The target is the peptide maturation system acyl carrier-related protein from Paenibacillus.

Target sequence: MDLDQVREEINEIVFDVMGMDKNKLKDENYFYEDLLGEAMQFSPRDLLVLFVHIEERLQIQIPEADILNGCFNSLDRIHSTVCRIIQEKRIKELV

Starting minibinder: PSVLEELDEEFRRAIEENRDELEPLIKEGKINEVLAFLIRFLKRRNPEILREAARNPDSARRRA

The predicted pose of the binder on its target:
């Protein structure tokens, strides 16, 4: 599993969408922070754009249930959700 | 005609057209539910604008 490559691609997407330096994206002061909070200051529009970029560039479909459960609450949640989806997709391809 | 301006317009129209359903969620701070609704609505109404936004280098705040 190329999970390290997936995580790096997510950081590239966030950099492309938000202009946030990849080093800051790996900083624990930002990784667990609420994206809509004061530290990150994403807007709901930013999350929509980020969602679209993630699905298109990684060729995945993020289930609505994951969005409702807060997969876009923080970078940590995005990384965990996307890695899970990719692992599940690879398992299905083996069947 | 910027893809960002088209996306902004579609985002605004989606909220206005669905105000009865979205305003209570916004007032209650249920942002995840708003996001899920808008994604579902835009995928049905204008999936091409979503794909164009994903490919456009100027679609978001790219600058550091």
């Amino acid at each position: 599993m190329d999970l390290d490559q997936v995580r790096e691609e997510i950081n590239e997407i966030v950099f492309d969408v938000m202009g946030m330096d990849k080093n800051k994206l790996k900083d624990e002061n930002y990784f667990y922070e609420d994206l809509l909070g004061e530290a990150m200051q994403f807007s709901p529009r930013d999350l929509l754009v980020l969602f679209v970029h993630i699905e298109e560039r990684l060729q995945i479909q993020i289930p609505e249930a994951d969005i409702l459960n807060g997969c876009f609450n923080s970078l940590d949640r995005i990384h965990s959700t996307v890695c899970r989806i990719i692992q599940e997709k690879r398992i299905k391809e083996l069947v | 005609p910027s893809v960002l301006e088209e996306l902004d317009e579609e985002f605004r129209r989606a909220i206005e057209e669905n105000r009865d359903e979205l305003e209570p969620l916004i007032k209650e701070g249920k942002i995840n539910e708003v996001l899920a609704f808008l994604i579902r609505f835009l995928k049905r109404r204008n999936p091409e604008i979503l794909r164009e936004a994903a490919r456009n280098p100027d679609s978001a705040r790219r600058r550091a």

Every structure and outcome here comes from computational prediction, and none from a laboratory measurement.

What does F11W do to the starting design?

Phe11, in the binder's first helix, rests against the target's Arg45 and Leu48. The mutation is predicted to improve binding. Tryptophan keeps both contacts and also reaches the target's Pro44, so its larger ring probably covers this patch more fully. The variant becomes the parent, the best design so far, on which the next trial builds.

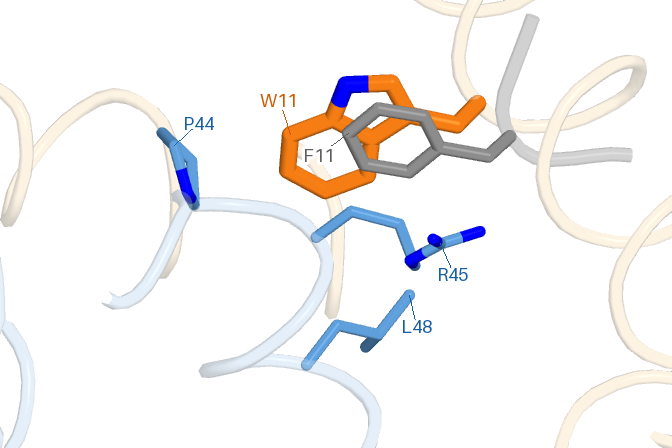
F11W, with the old side chain in gray, the new one in orange and the target's Pro44, Arg45 and Leu48 in blue. Each close-up shows one of several predicted models, with close polar atoms joined by dashes; the text follows the consensus of the predictions, so the two can differ.

What happens with N56D?

Asn56, in a binder loop, only grazes the target's His53. Aspartate here is predicted to boost binding, and N56D joins the parent. The new residue makes no lasting contact with the target, so the contacts do not explain the gain.

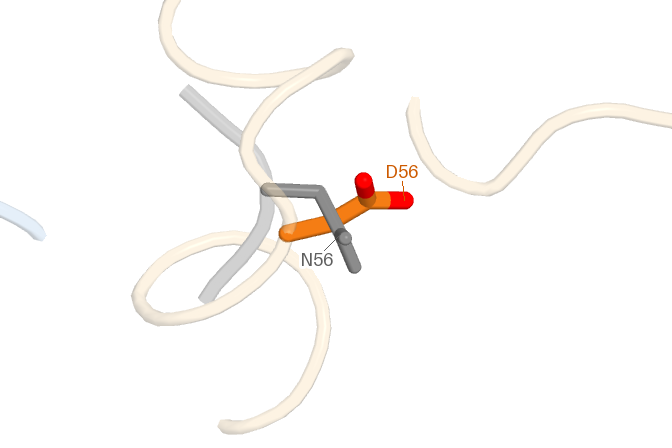
N56D, with no target residue near enough to be drawn.

How does D8S+S59A fare?

Asp8, in the binder's first helix, forms a salt bridge with target Arg45, while the binder's loop residue Ser59 brushes target His53. Together the mutations are predicted to impair binding, and both are dropped. Ser8 lies against Arg45 without pairing with its charge, and Ala59 has no stable partner. Serine may be too small to support the arginine well, but this trial cannot separate the two mutations.

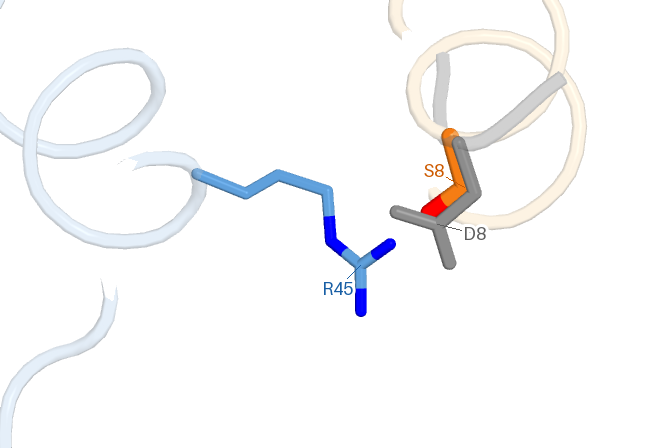
D8S beside the target's Arg45.

What comes of W11D?

The binder's Trp11 covers the target's Pro44, Arg45 and Leu48. Replacing it is predicted to diminish binding sharply, so tryptophan stays. The variant cannot be placed on the target with confidence. Although aspartate could in principle pair with Arg45, this site appears to need a broad nonpolar surface, which a short, charged side chain cannot supply.

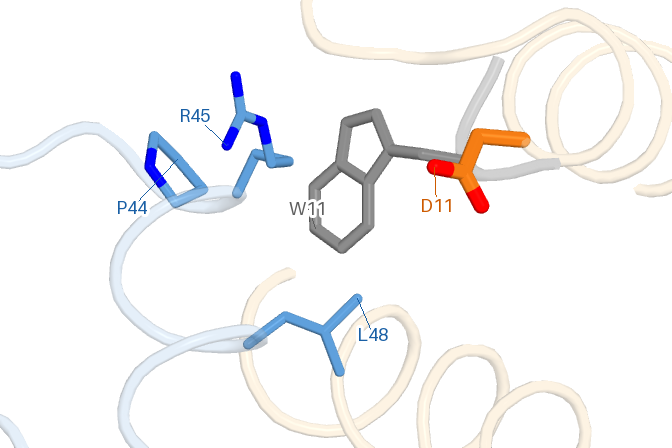
W11D laid onto the parent's pose, with the target's Pro44, Arg45 and Leu48.

Does A60R make a difference?

Ala60, in the binder's loop, makes only glancing contact with the target's Asp16 and Val17. Predicted binding stays about the same, and the parent is kept. Arg60 settles against Asp16, but no salt bridge appears despite their opposite charges, which may be why the longer side chain adds little.

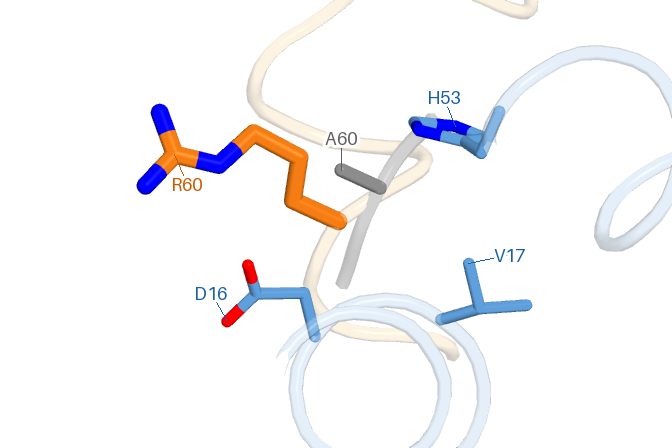
A60R near the target's Asp16, Val17 and His53.

What about E28A+R61K?

The binder's Glu28, in the first helix, has no regular contact with the target, and its loop residue Arg61 forms a backbone-to-backbone hydrogen bond with target Asp16. The pair is predicted to leave binding essentially unchanged and is not adopted. Ala28 also lacks a partner. Lys61 loses the hydrogen bond and skims the target's Phe15, Asp16, Val17 and Met18, while binder Ala60 comes to rest on Val17. The loop seems able to trade one light contact for another.

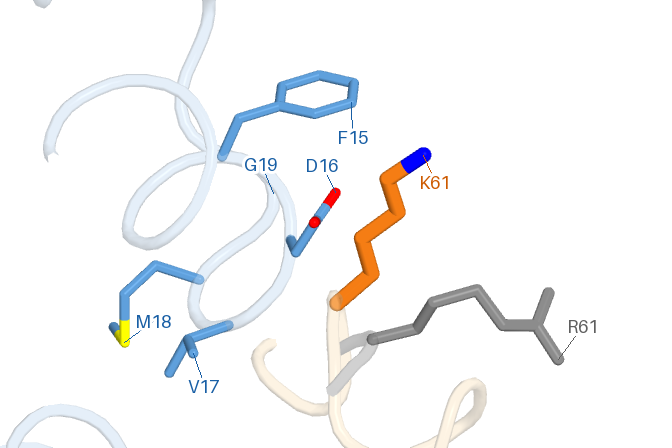
R61K with the target's Phe15, Asp16, Val17, Met18 and Gly19.

And R61K by itself?

The binder's Arg61 again starts with its backbone bonded to that of target Asp16. No appreciable change in binding is predicted, so arginine remains. This time Lys61 keeps the hydrogen bond. The swap is probably tolerated because it preserves the positive charge and the bond uses no side-chain atoms.

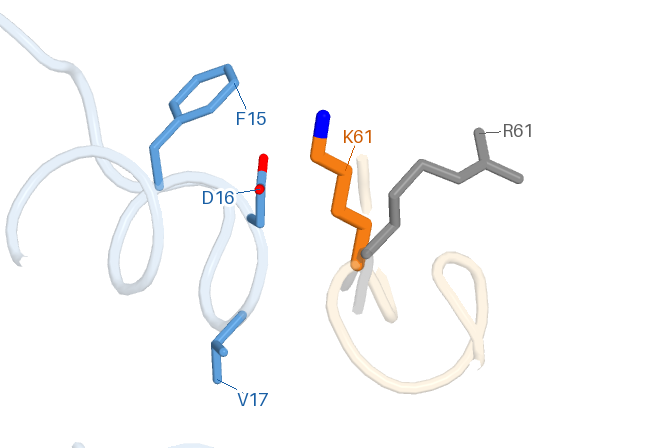
R61K with the target's Phe15, Asp16 and Val17.

What does W11F do in the current parent?

The binder's Trp11 spans the target's Pro44, Arg45 and Leu48. Returning to phenylalanine is predicted to impair binding severely, and the parent stands. Phe11 still meets Arg45 and Leu48 but misses Pro44, and the binder's Ile31 loses its own contact with that proline. As in the first trial, the larger ring seems valuable for completing the packing around Pro44.

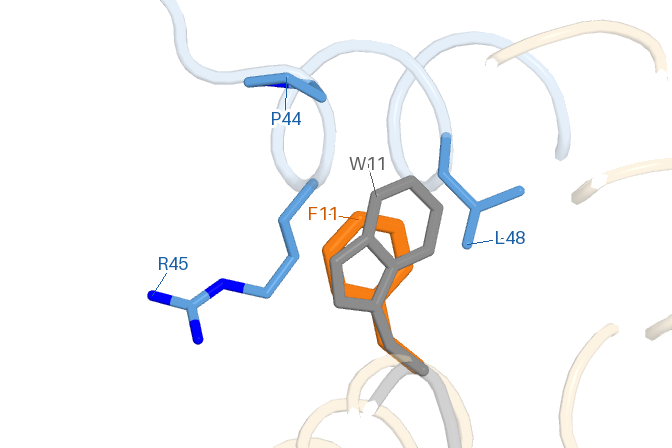
W11F against the target's Pro44, Arg45 and Leu48.

How does S59A behave alone?

The binder's Ser59 lightly touches target His53. With alanine there, predicted binding holds about level, and the mutation is not carried forward. Ala59 leans on target Asp16, while binder Arg61 moves near the like-charged target Arg45. This suggests that the loss with D8S+S59A comes from D8S or from the combination.

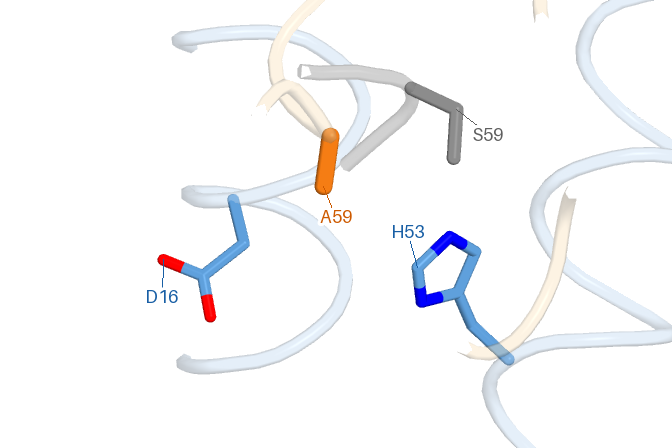
S59A near the target's Asp16 and His53.

What is the effect of L50V?

Leu50, in the binder's third helix, sits against the target's Leu48 and Val52. The mutation is predicted to diminish binding greatly and is discarded. Val50 reaches only Val52. Elsewhere, binder Ile31 parts from target Pro44 and binder Arg55 from target Glu56, although new contacts form, including binder Arg63 with target Met18. Valine is shorter than leucine and less suited to helices, so it probably fills this hydrophobic site poorly.

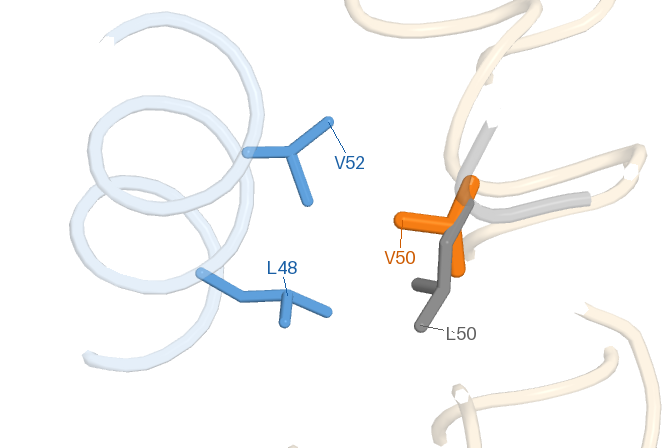
L50V beside the target's Leu48 and Val52.

Where does L4W lead?

Leu4, early in the binder's first helix, lies against target Arg45. Tryptophan here is predicted to impair binding markedly, so the parent is unchanged. Trp4 contacts the target's Val49 instead of Arg45, and binder Leu42 picks up target Leu48. The bulky ring may not fit beside the arginine and may alter how the helices sit.

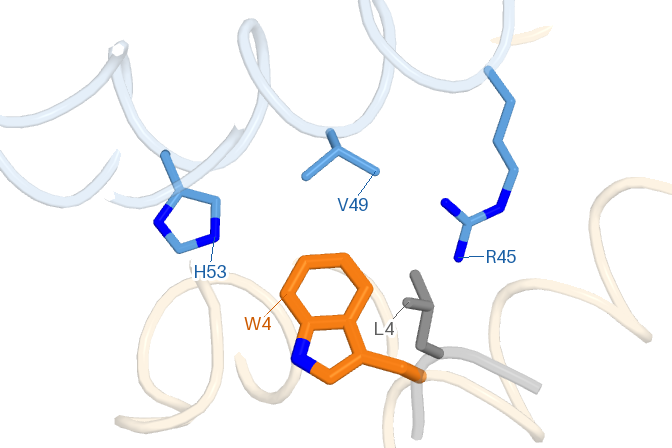
L4W with the target's Arg45, Val49 and His53.

How does the design respond to D8L?

The binder's Asp8 pairs its negative charge with target Arg45. Binding is predicted to be much the same with leucine, and aspartate is retained. Leu8 lies along Arg45, and binder Arg40 gains packing against target Glu64. Meanwhile binder Asn32 leaves target Leu68, and binder Ala53 loses its backbone hydrogen bond to target His53. The salt bridge thus looks replaceable, perhaps because leucine covers the arginine's hydrocarbon stem better than serine can.

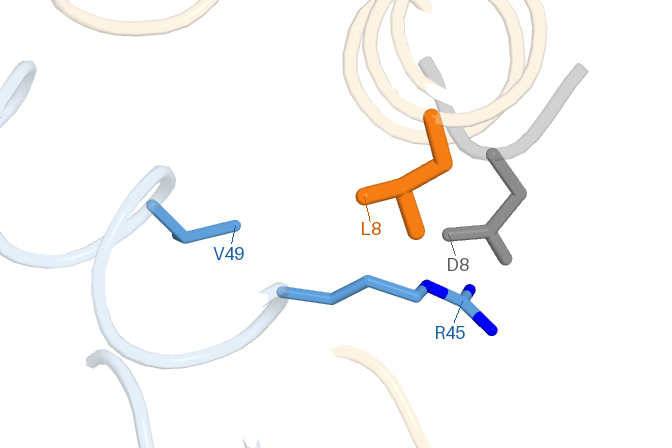
D8L next to the target's Arg45 and Val49.

What follows from L35I+A60I?

Leu35, in the binder's second helix, nestles among the target's Leu47, Leu48, Ile67 and Phe72, while binder Ala60 grazes target Asp16 and Val17. The combination is predicted to diminish binding and is set aside. Ile35 keeps only Leu47, Ile60 rests on Asp16, and binder Ile31 loses target Pro44. Isoleucine branches closer to the backbone than leucine, so a poor fit at position 35 is the likelier cause, though neither mutation is tested alone.

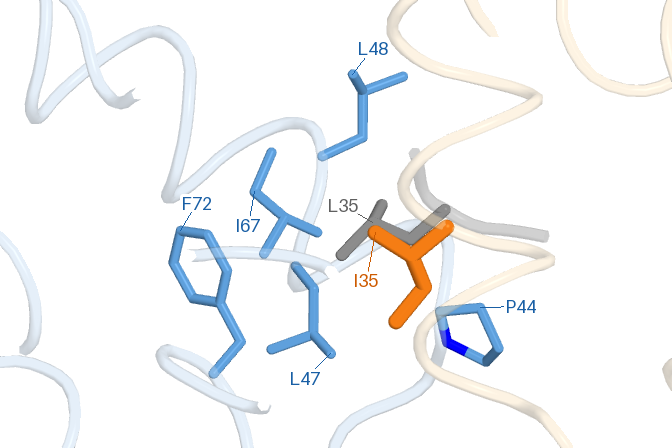
L35I among the target's Pro44, Leu47, Leu48, Ile67 and Phe72.

What does I39Q bring?

Ile39, in the binder's second helix, presses against target Phe51. Glutamine is predicted to impair binding strongly, and isoleucine stays. Gln39 still touches Phe51 and even reaches target Ile67. The likely cost is burying a polar amide against nonpolar side chains that cannot replace its hydrogen bonds to water.

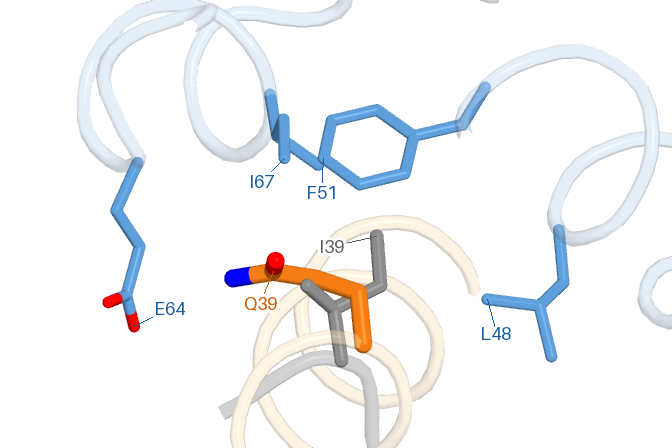
I39Q with the target's Leu48, Phe51, Glu64 and Ile67.

How does N32Q+L50F turn out?

Asn32, in the binder's second helix, touches target Leu68 and hydrogen-bonds to target Asn73, while binder Leu50 contacts target Leu48 and Val52. The pair is predicted to diminish binding steeply, so neither is kept. Gln32 preserves both interactions, and Phe50 adds target Phe51 to leucine's partners. The binder's Asp8 and Arg40 gain packing, but its Arg55 loses target Glu56. Crowding by the phenyl ring is plausible, although the longer glutamine could also contribute.

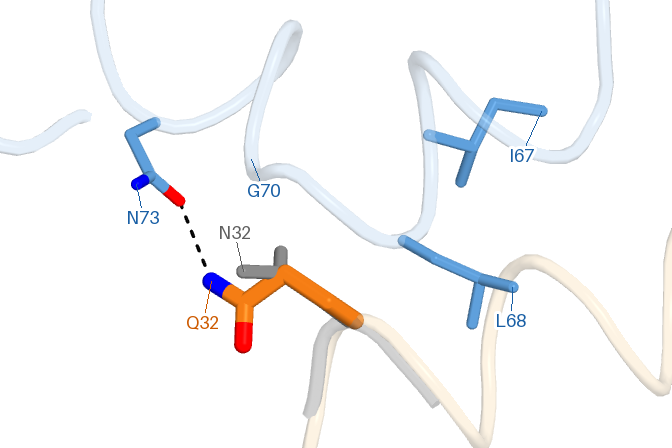
N32Q near the target's Ile67, Leu68, Gly70 and Asn73.

What if the mutation is N32S?

The binder's Asn32 meets the target's Leu68 and hydrogen-bonds to its Asn73. Serine leaves predicted binding roughly where it is, and the parent carries on. Ser32 keeps Leu68 but gives up the hydrogen bond, and packing against target Glu64 passes from binder Ala36 to binder Arg40. The bond to Asn73 therefore appears dispensable.

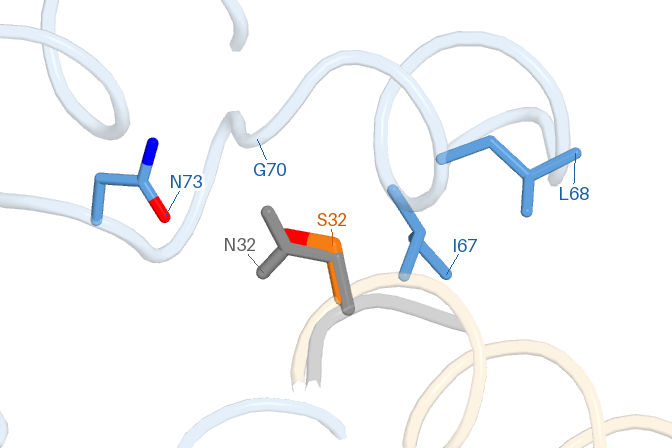
N32S near the target's Ile67, Leu68, Gly70 and Asn73.

What results from L4A+E23V?

Both positions lie in the binder's first helix, where Leu4 rests on target Arg45 and Glu23 has no persistent target contact. The mutations are predicted to boost binding, and both enter the parent. Ala4 engages Arg45 through a backbone hydrogen bond, Val23 remains off the interface, and binder Ala60 settles on target Val17. A small residue at position 4 may let the arginine approach the backbone, which would fit the poor result with tryptophan, but a contribution from E23V cannot be excluded.

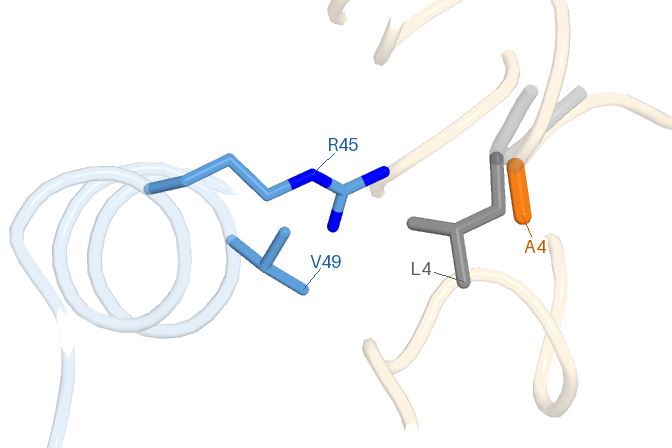
L4A beside the target's Arg45 and Val49.

Which design is best overall?

It carries L4A+F11W+E23V+N56D, a combination predicted to improve binding greatly over the starting design, and its interface is modelled with confidence.

Final sequence: PSVAEELDEEWRRAIEENRDELVPLIKEGKINEVLAFLIRFLKRRNPEILREAARDPDSARRRA

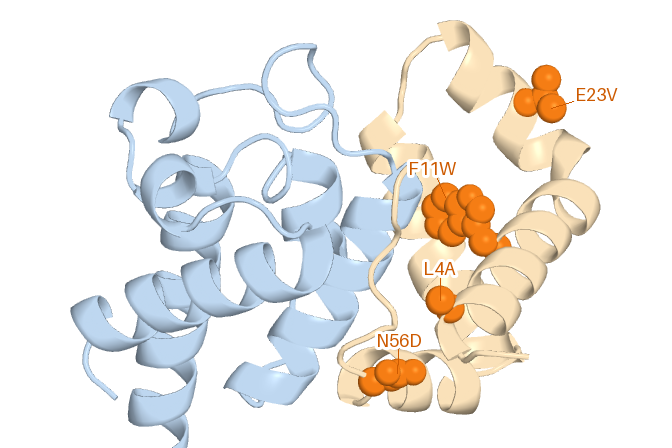
The whole final complex, with the target in pale blue, the binder in pale orange and the side chains that differ from the start as orange spheres.

What does this target want from a binder?

The predictions favor well-fitted hydrophobic side chains above all. These are tryptophan at binder position 11 over the target's Pro44, Arg45 and Leu48; leucine at 35 among its Leu47, Leu48, Ile67 and Phe72; isoleucine at 39 on its Phe51; and leucine at 50 by its Val52. The binder's Ile31 and Ala36 extend this surface, though neither is varied.

Around that core, the final model pairs the binder's Asp8, Arg40, Lys43, Arg55 and Arg63 with the target's Arg45, Glu64, Glu55, Glu56 and Asp46, respectively. Only Asp8 is tested, and leucine does about as well there. The predictions also favor aspartate at binder position 56, for reasons the contacts do not reveal, and alanine at 4 together with valine at 23. Binder positions 32, 59, 60 and 61 tolerate the single mutations tried without benefiting from them.

The predictions argue against shrinking the binder's side chains at 11 or 50, placing polar or charged groups at 11 or 39, and putting a bulky ring at 4. Serine at 8, isoleucine at 35 and phenylalanine at 50 are also suspect, though each appears only alongside another mutation. Touching more of the target is not enough in these models, which favor side chains whose size, shape and polarity suit the surface they meet.